Mutating a minibinder against the Coetzeevirus replicase

The target was the replicase of Coetzeevirus, with this sequence: MSLLDKIKKAQAQPRLEYDLSDLKNGTYDGKLISIKQDTLADYEVYKFDYEVVHGEEHYRFEDVMFVNSDVDKLESQVMFRVVPFYEAGIVKDAAIEKAMSNLPGFFNYIVEKAKDIPVKVRLKHTTYNGKERDDIVLQSVKVPKQAESDDAPF

The starting minibinder had this sequence: RRRSYTEDDIKYLKERQDLKYMIFAAFVTGIEADRAELSELYDQVSDVTDPEELEAVEEQFEQLIERIRRERQ

Co-folded model of the target and the binder:
């Protein structure tokens, strides 16, 4: 790849838009693209990123899950986000039973199983102390039950 | 990326999320009779606009859970 080709590729690369202020509250069609560990002000988090195509723009809807040292609190946070994948039949009982003993492996499993699967993601603009916020919630996963796999392979 | 967020803002987001999950857990593990009140509190947490409102919802949740515990004795 020539230097010119590298420059043109960088200039032409699709960009995911983080600014959601032009979007109305509501439910959008998208897909899960990643679940990545990160840090916000010394809090450990997992970022659930969804790509949403609306009009001609590609948006990144980001749901931040805070990692709690209390295992019961952490389990509820994980469960809240996993239920739609479980109800769609792409996350199996065996995987859920192992989730809390290997959370990074479980999230990698979800990303692989959800690859290219349509989801619906809800956007709600809110305000706290005069500051704007975007609440992002996975609403549903559209997958036929026959998309079965073996036991928990992770 | 949230240009006006402080460390206190991030602490608030975590505390709000912790409260939401505690209400959600009580909702899914509780009986049908309690679900309407828990659902209302869950919606209130989602709509708080300042720390005083968050404390008020937290106190209401604690009182509801205490009442439910007494009724289950």
């Amino acid at each position: 790849m020539s230097l010119l080709d590298k420059i043109k590729k960088a200039q032409a690369q699709p960009r995911l838009e983080y600014d959601l202020s032009d979007l109305k509250n509501g439910t959008y069609d998208g897909k899960l693209i990643s679940i990545k560990q990160d840090t916000l002000a010394d809090y450990e988090v997992y970022k659930f990123d969804y790509e949403v195509v609306h009009g001609e723009e590609h948006y990144r809807f980001e749901d931040v899950m805070f990692v709690n040292s209390d295992v019961d609190k952490l389990e509820s946070q994980v469960m809240f986000r996993v239920v739609p994948f479980y109800e769609a039949g792409i996350v199996k009982d065996a995987a859920i039973e192992k989730a809390m003993s290997n959370l990074p492996g479980f999230f990698n499993y979800i990303v692989e199983k959800a690859k290219d699967i349509p989801v619906k993601v809800r956007l709600k603009h809110t305000t706290y102390n005069g500051k704007e916020r975007d609440d992002i919630v996975l609403q549903s996963v559209k997958v036929p039950k026959q998309a079965e796999s073996d036991d928990a392979p992770f | 990326r949230r240009r006006s967020y402080t460390e206190d803002d991030i602490k608030y987001l975590k505390e709000r999320q912790d409260l939401k999950y505690m209400i959600f857990a009580a909702f899914v593990t509780g009986i049908e009779a309690d679900r309407a009140e828990l659902s209302e509190l869950y919606d209130q947490v989602s709509d708080v606009t300042d720390p005083e409102e968050l404390e008020a919802v937290e106190e209401q949740f604690e009182q509801l859970i205490e009442r439910i515990r007494r009724e289950r004795q």

Everything said here about binding was inferred from computed structures, and nothing was measured.

With R16M and S46P, our first mutant was predicted to bind the target far less avidly. In the binder's first helix, R16 had formed a salt bridge with target D135, while S46 in the second helix had only grazed the target. The mutant could not be placed reliably. Methionine removed a charge and proline may have disrupted the helix, but those effects could not be separated. The starting design remained the running best.

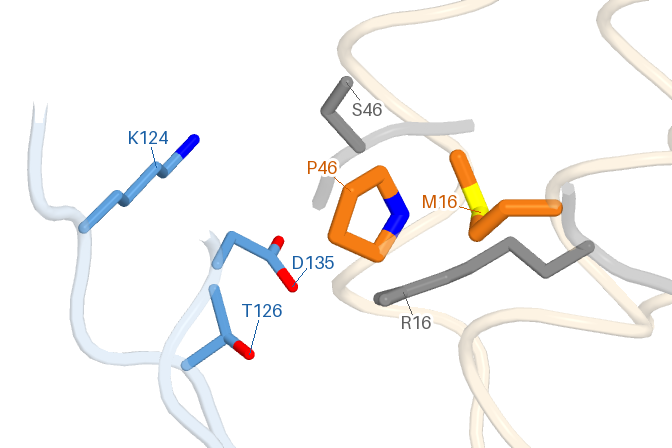
R16M and S46P overlaid on the earlier pose near target K124, T126 and D135, with old side chains gray, new ones orange and target residues blue. In every panel, a dashed line is a polar contact in that particular model; some don't hold up in repeat predictions, and the text doesn't count them.

When K11S and K14E were modeled, the complex was greatly destabilized, and both were dropped. In the first helix, binder K14 had rested against target Y43 and F66, whereas K11 had hardly reached Y43. No trustworthy binding arrangement emerged. A shorter, negative glutamate might have suited that aromatic patch poorly, although K11S could have contributed too.

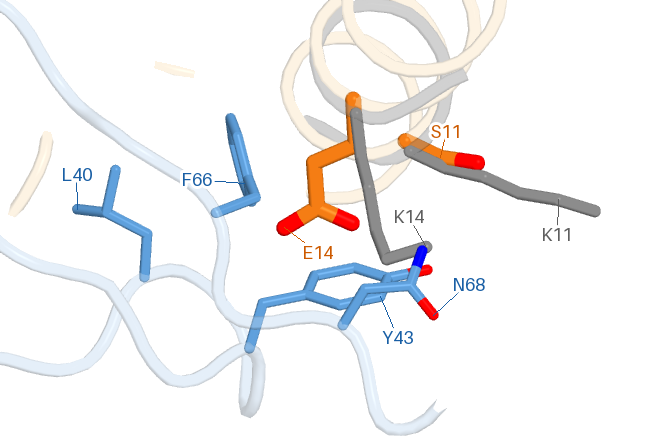
K11S and K14E overlaid on the earlier pose, beside target Y43 and F66.

Once the binder underwent Q17S and S46E, its complex was expected to form far more readily. Binder Q17 had hydrogen-bonded to the backbone of target V64 and F66; the smaller serine lay against F66 and bonded to target Q77. In the second helix, E46 turned a marginal contact into a salt bridge with target R122. A closer fit, the new charge pair or both could explain the gain, and this mutant became the running best.

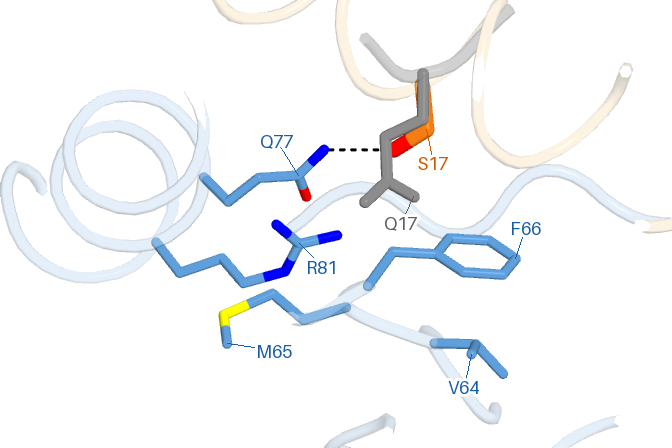
Q17S among target V64, F66 and Q77.

Introduced into that binder, K14A, K20R and T49S gave a predicted affinity that was severely compromised. Binder K14 had covered target Y43 and F66, K20 had sat near the similarly charged target R122, and loop residue T49 had shared a backbone hydrogen bond with target N129. With no dependable placement for the mutant, the contacts could not identify a cause. None of the three was kept.

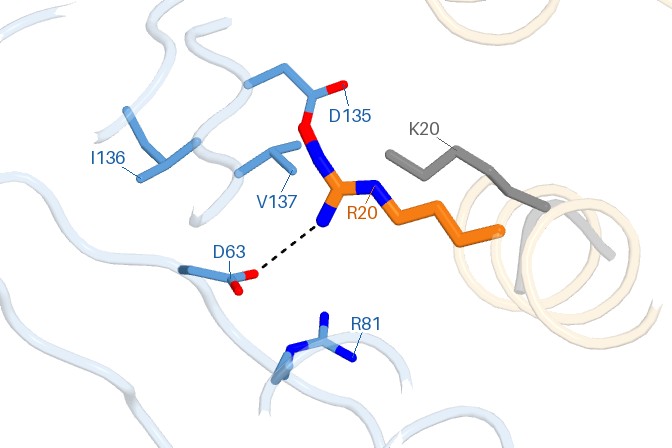
K20R with target D63, R81 and D135.

With R2Y, D8E and Y21S, the binder was predicted to bind far more avidly. In the first helix, binder Y21 had leaned on target S76, Q77, F80 and R81. Serine kept the first two contacts, while binder K20 and Y42 now reached target F80, and binder F24 reached target V83. Removing the bulky ring may have let these surfaces settle together. However, binder Y2 also gained a contact with target L40, so the credit could not be assigned; E8 made no lasting contact. All three passed into the new running best.

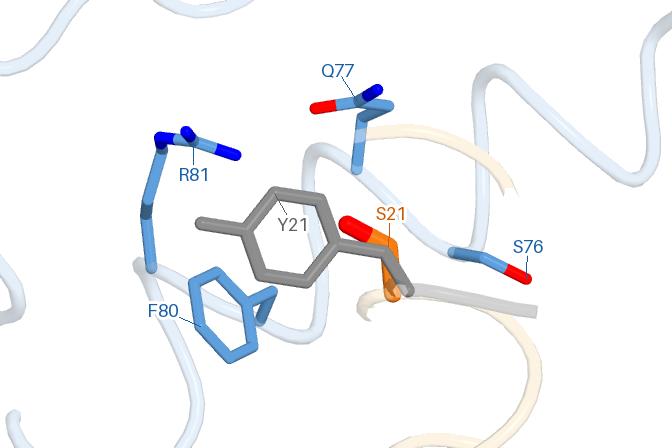
Y21S facing target S76, Q77, F80 and R81.

When Y5A and F24W were modeled, the stability of the complex was essentially unaffected. Tryptophan in the binder's first helix touched the same hydrophobic patch as phenylalanine, formed by target M79, F80 and V83. In the opening loop, alanine gave up the tyrosine's contact with target K131. The larger ring seemed to fit without finding new partners, and the running best stood.

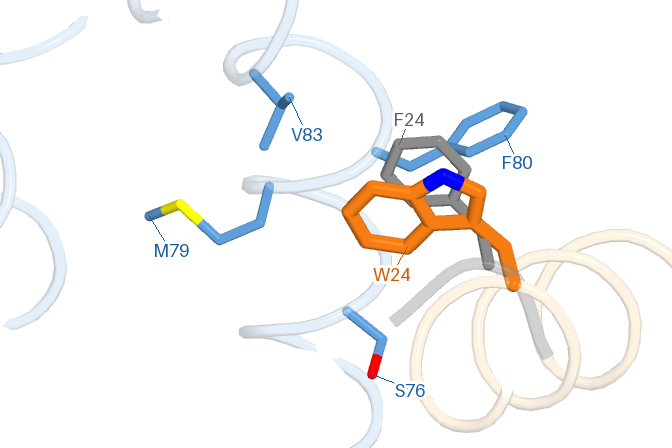
F24W against target M79, F80 and V83.

After the binder underwent K14Y and D47P, its complex was expected to form less readily. Binder Y14 retained the contacts with target Y43 and F66 and added a hydrogen bond to target N68. Proline, though, removed the salt bridge between binder D47 and target K124, which binder E46 took up instead. Strain from proline in the second helix may have outweighed the added contacts. Neither mutation was retained.

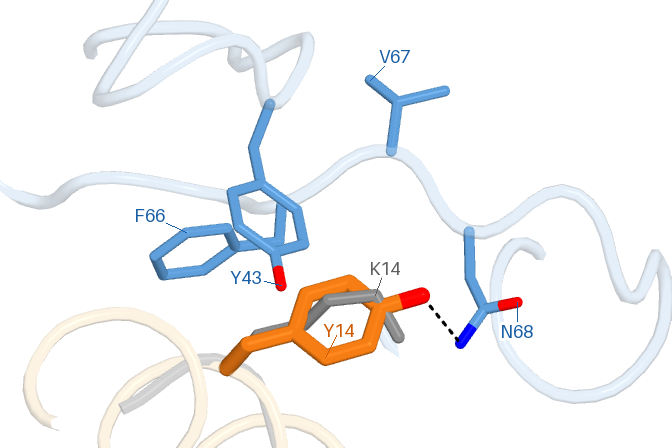
K14Y beside target Y43, F66 and N68.

Introduced together, F24I and T49L gave a computed affinity that was sharply reduced, and they were discarded. Binder F24 had spanned target M79, F80 and V83, but isoleucine reached only S76 and F80. Binder R16 also lost its salt bridge to target D135, and binder D18 its hold on target K73 and Q77. Loop position 49 made only glancing contact before and after, so I suspect the shorter, branched side chain at 24, though it was never tested alone.

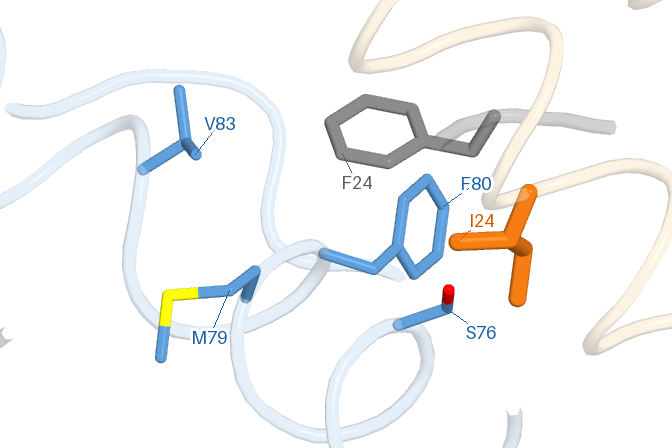
F24I with target S76, M79, F80 and V83.

With Y5A and D9E, the binder was predicted to bind much as before. In the first helix, the longer E9 kept the aspartate's salt bridge to target K131, added one to target R133 and touched target Y128. Meanwhile, binder positions 4 and 5 lost their contacts with K131. Gains and losses may have cancelled, or both may have been minor. The running best was unchanged.

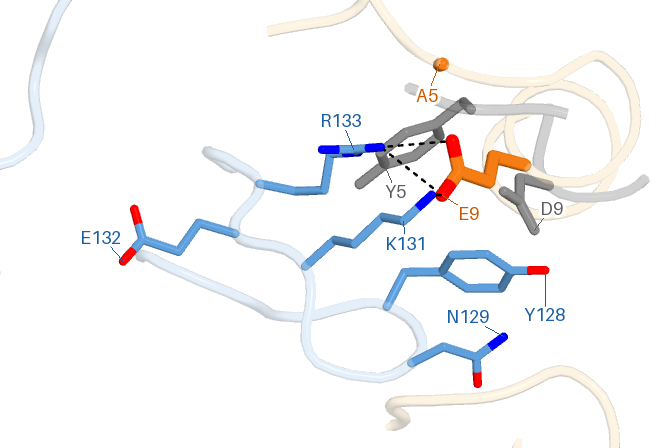
Y5A and D9E near target Y128, K131 and R133.

When R16W and D18V were modeled in the first helix, the complex was about as stable as before. Tryptophan replaced the salt bridge to target D135 with packing against R133 and D135, and removed a positive charge near R133. Valine gave up hydrogen bonds to target N68 and Q77 but nestled against K73 and Q77. Packing apparently could stand in for polar contacts here, but the pair was not adopted.

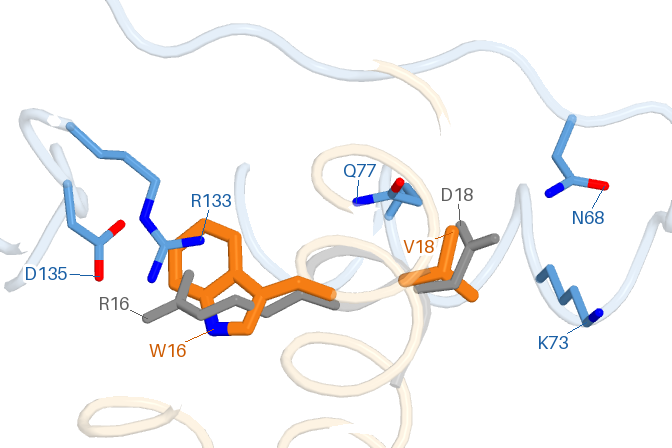
R16W and D18V with target N68, K73, Q77, R133 and D135.

Once the binder underwent K20R and D50N, its complex was expected to form more readily. Like the lysine, binder R20 lay against target F80 and near the positive target R122, but it also made a salt bridge with target D135. Arginine's longer reach and broad charged tip offer a plausible explanation. Binder N50, in a loop, only skimmed target Y128 and N129, yet removing its charge may also have mattered. This mutant became the running best.

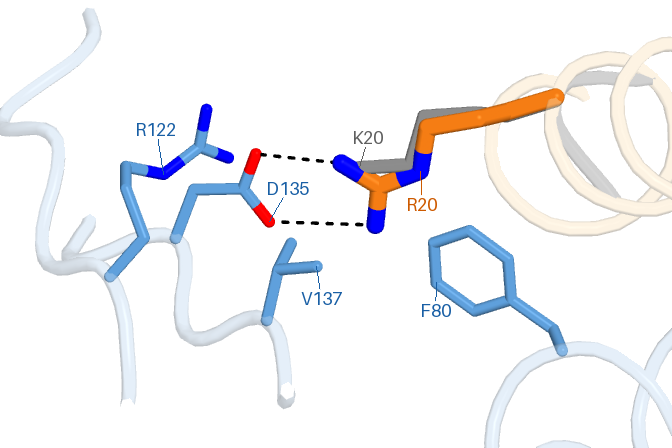
K20R among target F80, R122 and D135.

Introduced into this binder, E7K and T49S gave a predicted affinity that was conserved. In the first helix, lysine turned a likely repulsion from target D42 into a salt bridge, while loop residue S49 lacked the threonine's backbone hydrogen bond to target N129. An attractive new charge pair thus brought no net benefit, and neither mutation was carried forward.

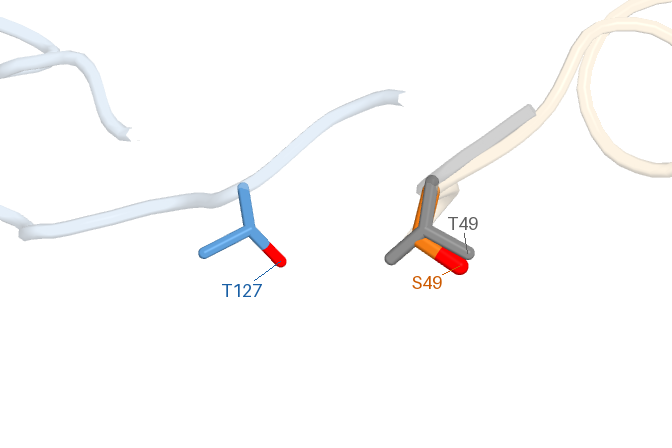
T49S beside target T127.

With Y5A, E7K and T49S, the binder was expected to bind about as avidly as the running best, which stayed in place. Positions 7 and 49 behaved as in the previous mutant. Alanine additionally removed the packing of binder Y5 on target K131 and its hydrogen bond to the backbone of target E132. Since only Y5A distinguished these two mutants, the tyrosine appeared to contribute little.

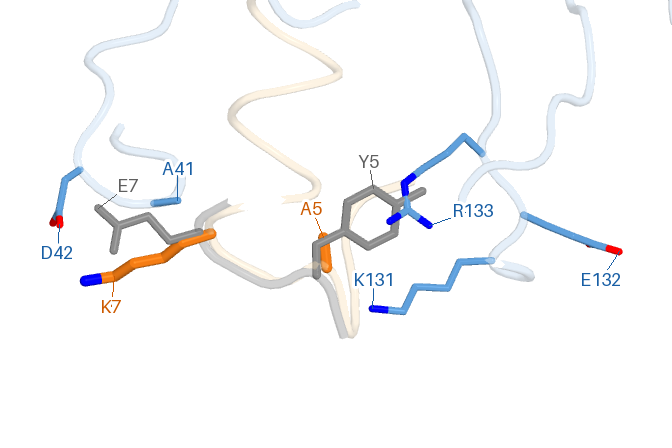
Y5A and E7K near target D42, K131 and E132.

When K14A and A25V were modeled, the complex was neither clearly stabilized nor destabilized. Even alanine at binder position 14 touched target Y43 and F66. Farther along the helix, V25 kept the alanine's contacts with target S76 and M79, although binder F24 lost touch with M79. Lysine at 14 therefore seemed dispensable here, despite the large earlier loss in a mutant containing K14A. The running best held.

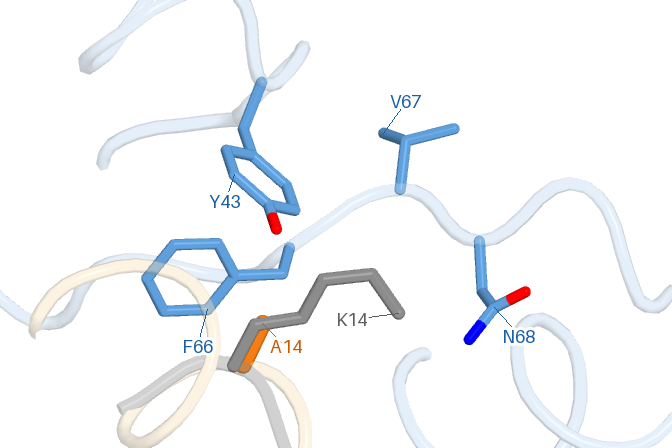
K14A facing target Y43 and F66.

After the binder underwent R1N, A25V and T49S, its complex was predicted to form about as readily, and the mutations were left behind. Binder position 1 had no persistent contact either way. Neither V25 nor F24 now reached target M79, and S49 lost the backbone bond to target N129, which bonded to binder D9 instead. The interface seemed able to absorb these small shifts.

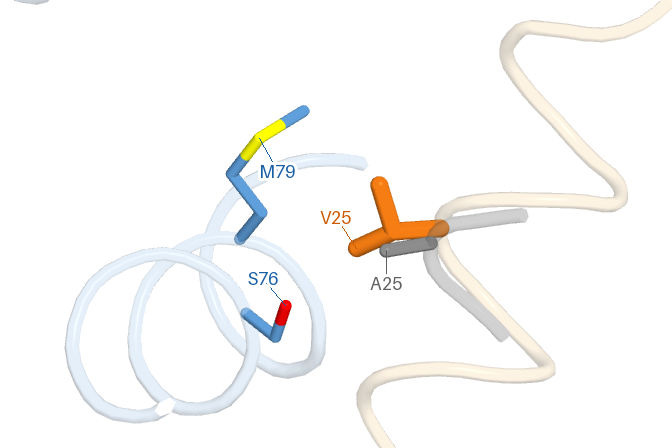
A25V beside target S76 and M79.

Introduced into the binder, S4D and E46W gave a modeled affinity that was compromised. Tryptophan in the second helix spread across target R122, K124, D135 and V137, but sacrificed the glutamate's salt bridge with R122. In the opening loop, binder D4 gained a backbone hydrogen bond with target K131. The charged patch may favor a complementary charge over a large ring, though S4D could share the blame. Both were dropped.

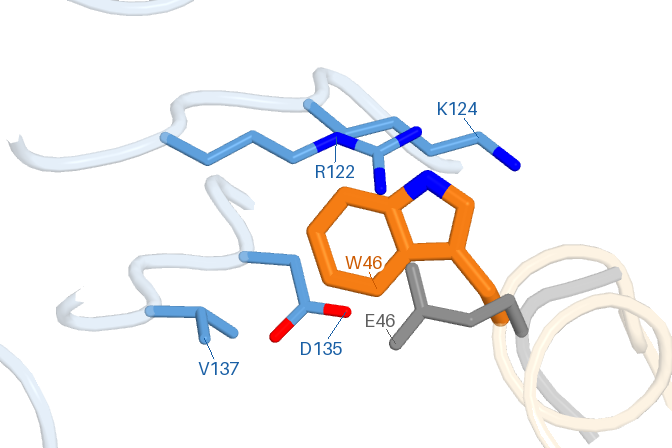
E46W against target R122, K124, D135 and V137.

With D9E and Y12F, the binder was predicted to bind about as well as before. In the first helix, E9 reproduced the aspartate's contacts with target Y128 and K131, including the salt bridge. Binder F12 rested on Y128 as tyrosine had, suggesting that the hydroxyl was unnecessary. These conservative mutations did not displace the running best.

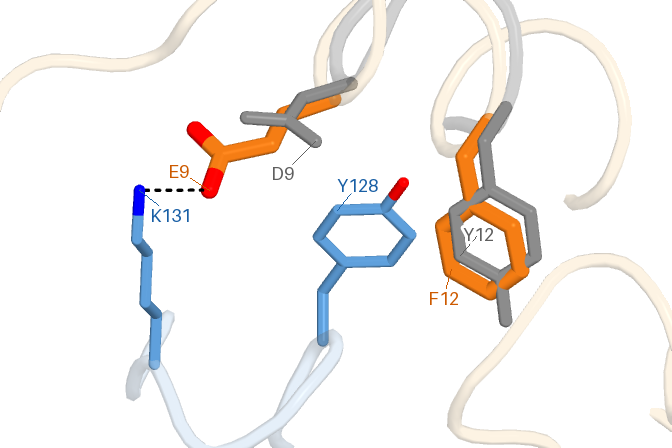
D9E and Y12F with target Y128 and K131.

The best design overall carried R2Y, D8E, Q17S, K20R, Y21S, S46E and D50N, and was predicted to bind far more strongly than the start. Its sequence was: RYRSYTEEDIKYLKERSDLRSMIFAAFVTGIEADRAELSELYDQVEDVTNPEELEAVEEQFEQLIERIRRERQ

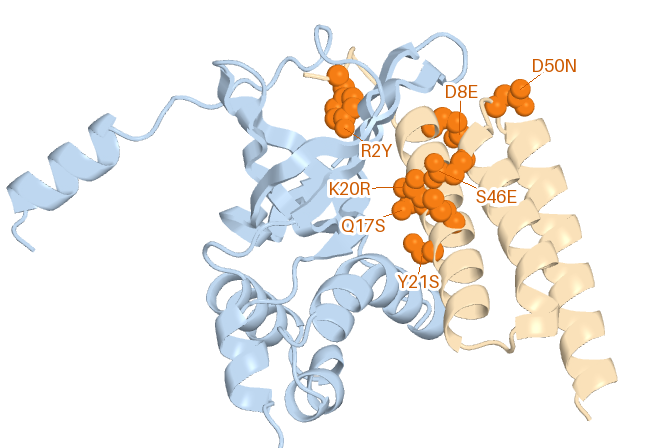
The whole final complex, with the target pale blue, the binder pale orange and side chains that differ from the start as orange spheres.

So what did this target want from a binder? The predictions favored an interface carried mainly by the first helix. Binder I10, never varied, lay against target L40, A41, Y43 and F66. Farther along, the favored designs had small serines at 17 and 21 facing target Q77, an arginine at 20 reaching target F80 and D135, and an aromatic ring at 24 over target M79, F80 and V83. In the second helix, they had acidic residues at 46 and 47 opposite target R122 and K124. Because mutations came in groups, these individual preferences remain inferences.

The predictions allowed some latitude at binder positions 5, 7, 9 and 12, and at 16 and 18 when changed together. They disfavored mutants with proline in the second helix, glutamate at 14, isoleucine at 24 or tryptophan at 46. Extra contacts alone were a poor guide: the favored designs combined small side chains against the target's helix, a ring on its hydrophobic patch and complementary charges along its strands.